# Fitting a helical minibinder to a GrpB family protein

A valine on one helix of the target, a GrpB family protein, sat ringed by side chains from the starting design, an 83-residue minibinder. All structures and binding effects described here were computed, and none was measured.

Target sequence: MSKIPVIIVDYDPAWPGLFNTLKSSVEMSLGEVALSIEHVGSTSVPGLAAKPIIDMDVIVRAEDLGKATALLANIGYVHDGDGGIPGRERFRPPTGLPKHHLYVCAADNPELKHHLQFRDYLRAHPDAAAEYGLLKKHLAAVYGDDREGYSVAKTEFITTILSRCSYFCGALL

Starting binder: QTEEQRKRLIRKLRKYAKSAKSEEDREIIQKIIDSVRKSNRALYAMRIVFSVAPNDEEIIQLIKRVAEDPNFGKELIDRFENY

That valine, Val152, met binder Tyr44, Arg47 and Ile48 from helix 3 and Ile77 from helix 5. Nearby, binder Arg41 paired with target Glu148, while the binder's last residue, Tyr83, lay against target His114, His115, Phe118 and Ile158. All replacements were in the binder, and each variant was compared with the incumbent, the best design up to that point.

## The C-terminal tip and the face of helix 3

Once Glu75→Gln and Tyr83→Asn were introduced, the predicted interaction weakened. Asn83 kept the backbone hydrogen bonds to target Tyr132 and Lys154 but no longer reached His114 or His115. Gln75, on helix 5, rested against target Gly84. The likelier cost was losing the aromatic ring, since a short amide covers much less surface.

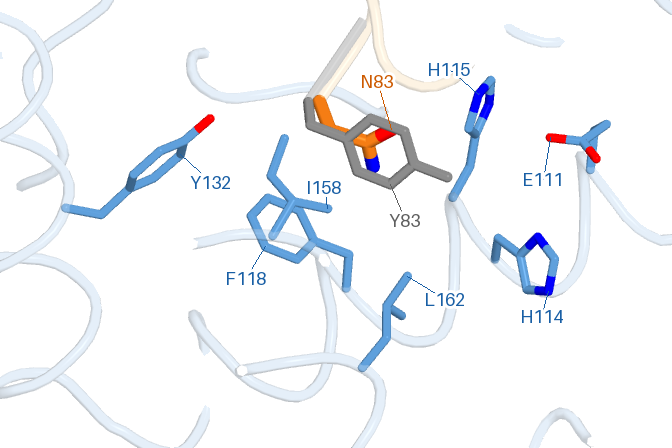
Tyr83→Asn near target His114, His115 and Phe118, with the old side chain gray, the new one orange and target residues blue. Here and below, any dashes link polar atoms that lie close in one sampled model; the discussion ignores those that don't recur across predictions.

Following Glu75→Leu, Phe80→Asn and Glu81→Met on helix 5, the modelled complex was less stable. Asn80 traded the ring's packing on target Thr155 for hydrogen bonds to Thr155 and the Ser151 backbone. Met81 lay against target Tyr150 and Ser151, and Leu75 against Gly84. Polar groups must shed water to pair up, so the new bonds may not have repaid the lost packing.

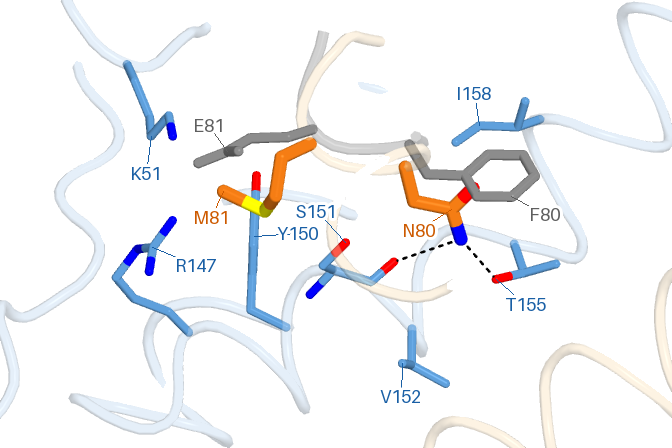
Phe80→Asn and Glu81→Met beside target Tyr150, Ser151, Thr155 and Ile158.

According to the prediction, Ser51→Tyr and Arg79→Tyr made the binder worse at holding the target. Tyr51, on helix 3, extended to target Glu156, while Tyr79 touched target Ile85 and hydrogen-bonded to Glu111. Binder Tyr44, however, stopped packing against target Asp146. The rings may have nudged the binder aside, but the contacts gave no clear explanation.

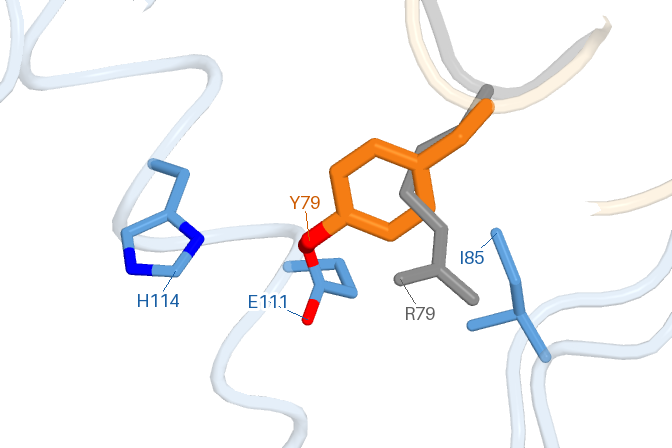
Arg79→Tyr beside target Ile85, Glu111 and His114.

Under the variant with Arg79→Phe, Phe80→Tyr and Asn82→Asp, binding was predicted to be strongly disfavoured. The binder could not be placed reliably, leaving its new contacts unknown. Asn82 had hydrogen-bonded to target Arg88 and Tyr103, and an acid there might have been repelled by target Asp55, though either aromatic replacement could also have been responsible.

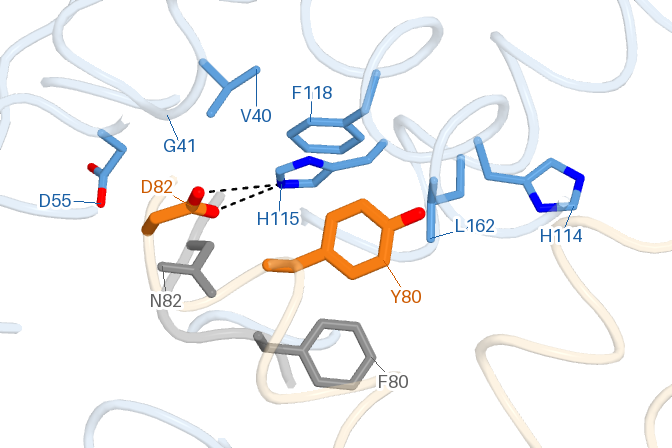
Asn82→Asp and Phe80→Tyr with target Gly41, Asp55, His115 and Phe118.

With Tyr44→Phe, Ser51→Asn and Glu75→Arg in place, the computed interaction weakened. Phe44 still covered target Glu148, Gly149 and Val152, but without the hydroxyl it lost both the hydrogen bond and the packing with Asp146, a plausible cause of the decline. Asn51 touched target Glu156 instead of Thr155, and Arg75 leaned on Gly84.

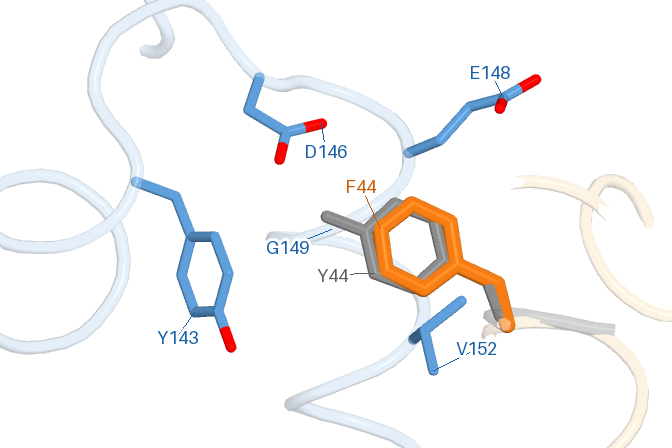
Tyr44→Phe beside target Asp146, Glu148, Gly149 and Val152.

Following Gln5→Asp, Val52→Ala and Asn82→Thr, the predicted complex was more stable, and this variant became the incumbent. Thr82 stayed against target Tyr103 but hydrogen-bonded to His115 instead of Arg88 and Tyr103. On helix 3, Val52 had only grazed the target, whereas Ala52 met its terminal Leu172 and Leu173, and binder Pro54 gained Ala171. Position 5, on helix 1, remained marginal, so the gain probably came from the other two sites.

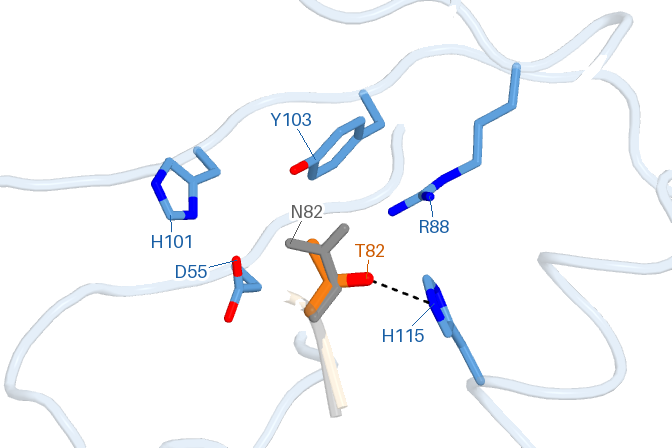
Asn82→Thr among target Asp55, Arg88, Tyr103 and His115.

## The target's tail and glycine-rich loop

The prediction was that Arg47→Lys, Arg65→Lys and Arg79→Met left the binder worse at holding the target. Lys47 kept target Val152 but lost Ala153 and the hydrogen bond to Tyr143, perhaps because it lacks arginine's broad guanidinium group. Lys65, on helix 4, bonded to the backbone of target Leu173, and Met79 touched Ile85, Glu111 and Leu172. The target's tail gained contacts around helix 4 while losing others with binder Ala52, Pro54 and Leu76.

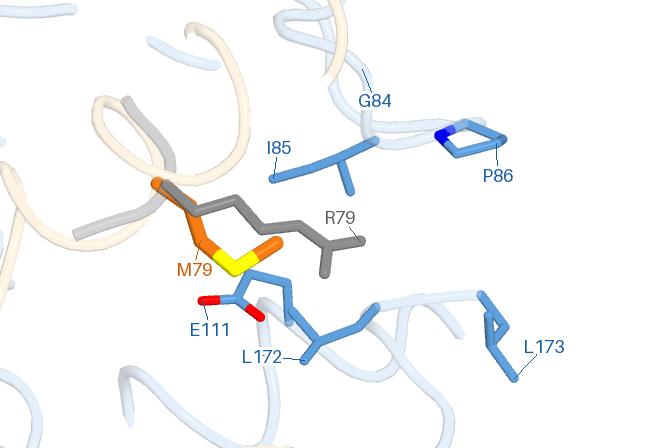
Arg79→Met near target Ile85, Glu111, Leu172 and Leu173.

Under the variant with Ser51→Ala, Asp78→Lys and Arg79→Met, the modelled interaction was favoured, and all three were carried forward. Ala51 settled against target Thr155 and Glu156, with a backbone hydrogen bond to Thr159. Lys78 removed an acid from beside target Glu148, although it approached the like-charged Arg90. Met79 kept arginine's partners, target Ile85 and Leu173, which should suit an uncharged chain. It had also appeared in the previous, weaker variant, so its own contribution remained uncertain.

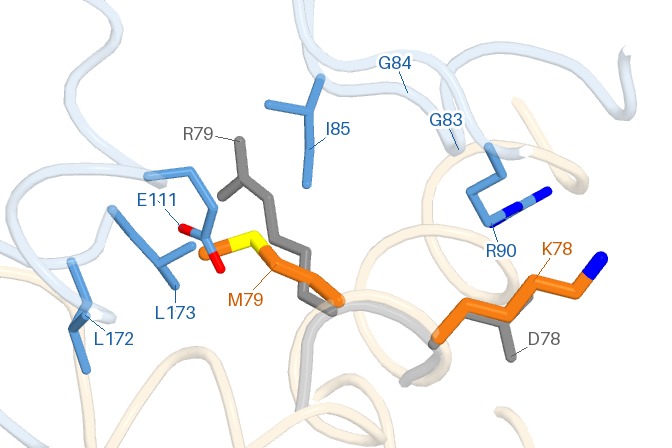
Arg79→Met and Asp78→Lys near target Ile85, Arg90 and Leu173.

Once Ala52→Val and Glu75→Lys were introduced, the predicted interaction persisted essentially unaltered, and the incumbent stayed. Val52 reached the same two target leucines as alanine. Lys75 gave up a salt bridge with target Arg90 and lay along Gly84 and Pro86. Binder Ala51 and Pro54 also lost their links to target Thr159 and Ala171, respectively, so these contacts were apparently dispensable or compensated.

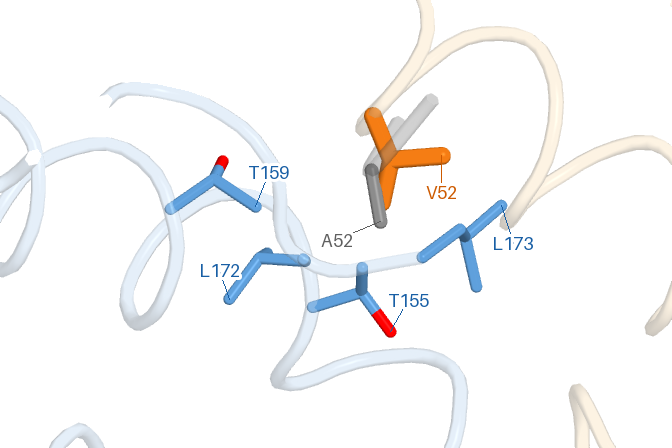
Ala52→Val near target Thr155, Thr159, Leu172 and Leu173.

## The end of helix 5

After Gln1→Ser and Phe80→Pro, the computed complex was more stable, giving a new incumbent. Ser1 made no lasting contact, which pointed to position 80. Phenylalanine had lain on target Thr155 and Leu172, whereas proline sat on Ser151 and made a backbone hydrogen bond to Lys154. New hydrogen bonds joined binder Ala52, Arg65 and Glu81 to target Leu173, Gly84 and Ser151, respectively, although Tyr83 lost its bond to Lys154. Proline restricts the backbone and may have set the tip in a better shape.

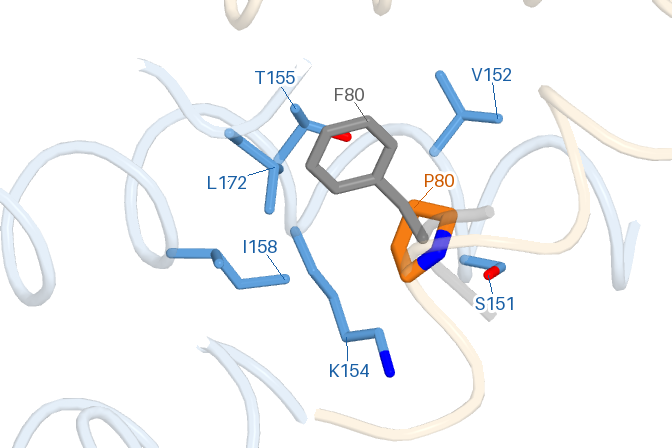
Phe80→Pro beside target Ser151, Lys154, Thr155 and Leu172.

According to the prediction, Ser1→Gln, Asn40→Arg and Pro80→Phe loosened the binder's hold. Gln1 touched target Val142, and Arg40, on helix 3, formed a salt bridge with Asp146. Phe80 returned to target Thr155 and Leu172, while binder Ala52 lost its backbone bonds to the tail and Arg41 its packing on Glu148. This supported the case for proline without isolating it.

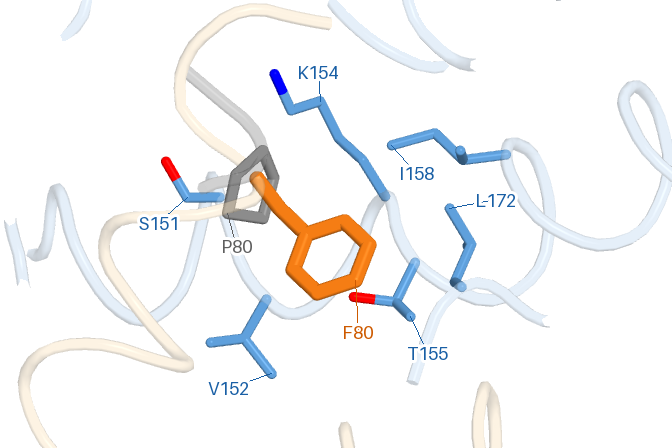
Pro80→Phe beside target Ser151, Thr155, Ile158 and Leu172.

Under the Pro80→Trp and Thr82→Trp variant, the interaction was expected to be disfavoured. Trp80 covered target Thr155, Ile158 and Leu172, and Trp82 spread onto Asp57, Arg88, Cys105 and their neighbours. Yet the backbone bonds from binder positions 82 and 52 to target Gly41 and Leu173 disappeared. The bulky rings may have gained their contacts at the expense of a close main-chain fit.

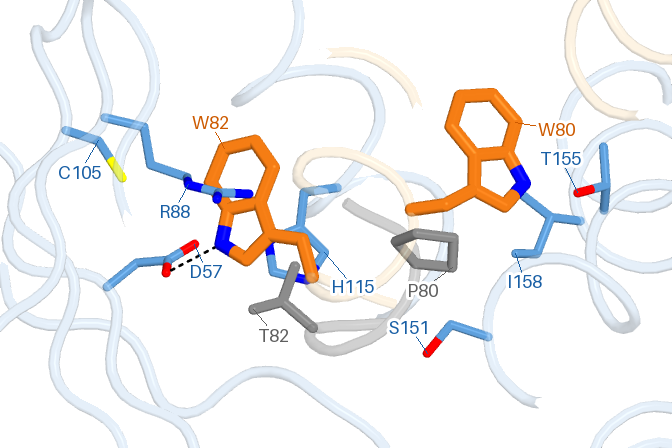
Thr82→Trp and Pro80→Trp among target Asp57, Arg88, His115 and Thr155.

## The helix 3 face and its neighbours

When Tyr44→Phe, Glu81→Lys and Tyr83→Val were introduced, the predicted interaction weakened sharply, and no dependable arrangement of the complex emerged. In the incumbent, Tyr44 had hydrogen-bonded to target Asp146, and Tyr83 to Glu111 while nestling among His114, His115 and Phe118. Removing both tyrosines plausibly loosened two separate anchors, though the charge reversal at 81 may have contributed.

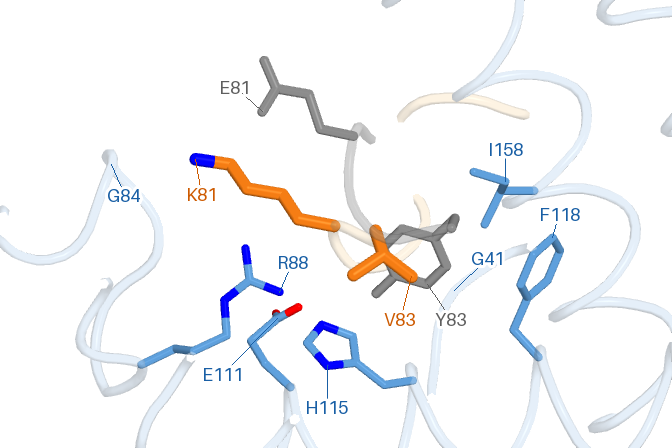
Tyr83→Val and Glu81→Lys with target Arg88, Glu111, His115 and Phe118.

Following Arg47→Val and Phe72→Leu, the modelled complex was far less stable, and the binder's position was uncertain. Arg47 had lain across target Val152 and Ala153, hydrogen-bonding to Tyr143 and pairing with Glu156. Valine could supply neither the reach nor the charge. Phe72, on helix 5, had only brushed the target's glycine-rich loop, so any harm there may have involved the binder's own fold.

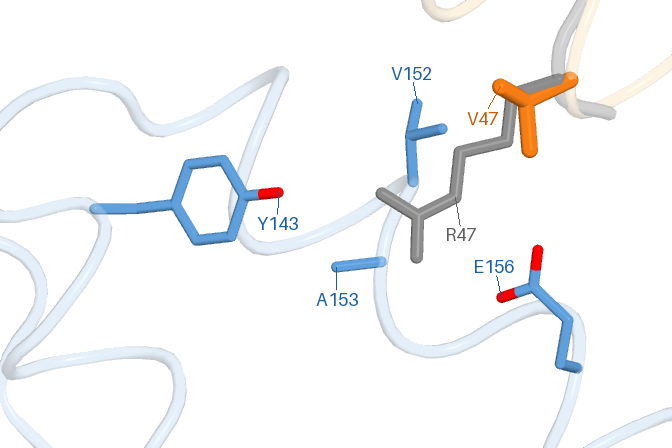
Arg47→Val, laid onto the incumbent's pose, near target Tyr143, Val152, Ala153 and Glu156.

## Helix 4 and the target's terminal leucines

By the prediction, Ala51→His, Ala52→Ile and Leu62→Phe made the binder much worse at holding the target. His51 kept alanine's partners, but Ile52 lost the backbone bonds to target Leu172 and Leu173. Phe62 touched Leu172 instead of Leu173, which also parted from binder Leu76, and Arg47 lost its salt bridge. Three enlargements together probably crowded the space where the tail had rested.

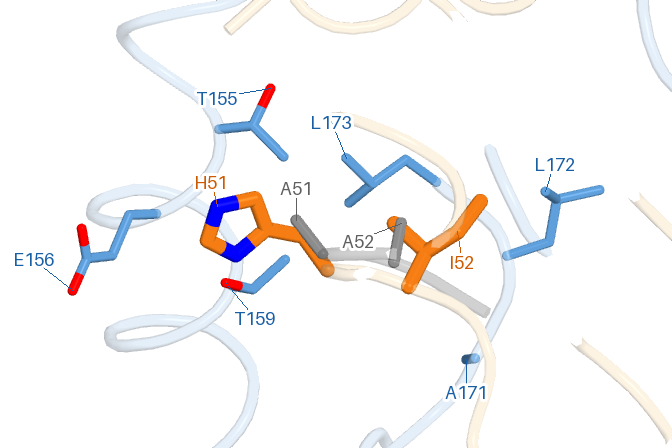
Ala52→Ile and Ala51→His near target Thr155, Glu156, Leu172 and Leu173.

Under the Asp34→Glu and Arg65→Lys variant, computed binding was strongly disfavoured. Position 34, on helix 2, had no steady target contact in either form. Arg65 had bonded to the backbone of target Gly84, whereas Lys65 bonded to that of Leu172. Binder Pro54, Glu58 and Gln61 picked up contacts near the target's C-terminus, while Arg47 lost Tyr143 and Ala153. Both variants containing Lys65 rearranged the tail contacts, suggesting that this conservative replacement changed how the binder sat.

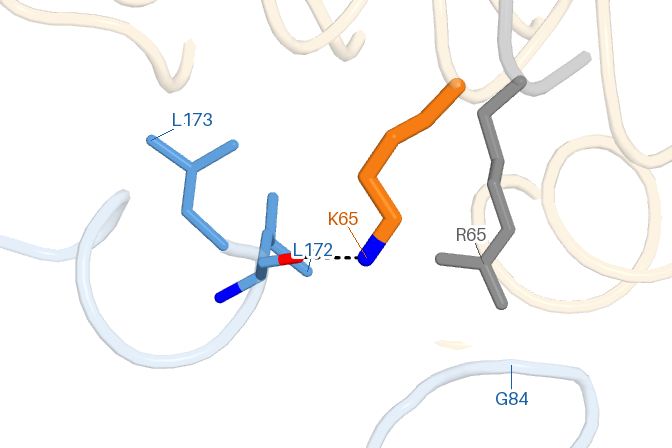
Arg65→Lys near target Gly84, Leu172 and Leu173.

## The interface as a whole

The best design carried Gln1→Ser, Gln5→Asp, Ser51→Ala, Val52→Ala, Asp78→Lys, Arg79→Met, Phe80→Pro and Asn82→Thr. It was predicted to bind far better than the start, with a confidently modelled interface.

Final binder: STEEDRKRLIRKLRKYAKSAKSEEDREIIQKIIDSVRKSNRALYAMRIVFAAAPNDEEIIQLIKRVAEDPNFGKELIKMPETY

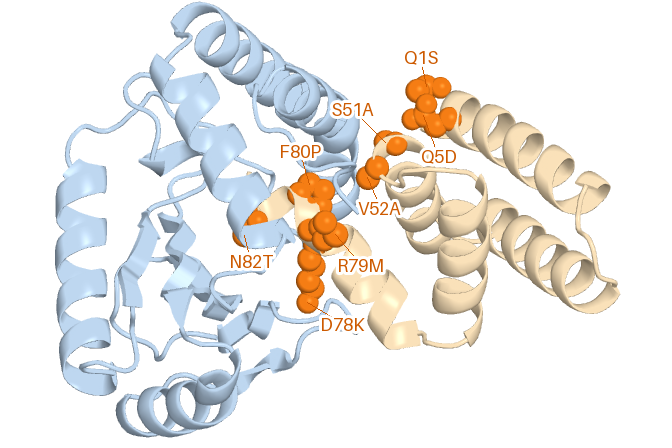
The final complex, with the target pale blue, the binder pale orange and side chains that differ from the start as orange spheres.

Since replacements always came in groups, preferences at single positions remained inferences. On helix 3, the predictions favoured Tyr44 and Arg47, which both covered target Val152 and reached polar partners beyond it. Binder Arg41, Ile48 and Ile77 completed that patch but were never varied. At the tip, they favoured proline at 80, a compact hydrogen-bonding threonine at 82 and tyrosine at 83. Toward the target's tail and glycine-rich loop, they favoured alanine at 51, alanine or valine at 52, and Leu62, Arg65 and Met79, with lysine rather than an acid at 78.

The things to avoid, on these predictions, were large rings at 51, 80 and 82, lysine in place of Arg47 or Arg65, and trimming Tyr44 or Tyr83. Extra side-chain contacts did not pay off when backbone hydrogen bonds to the target's tail were lost along the way.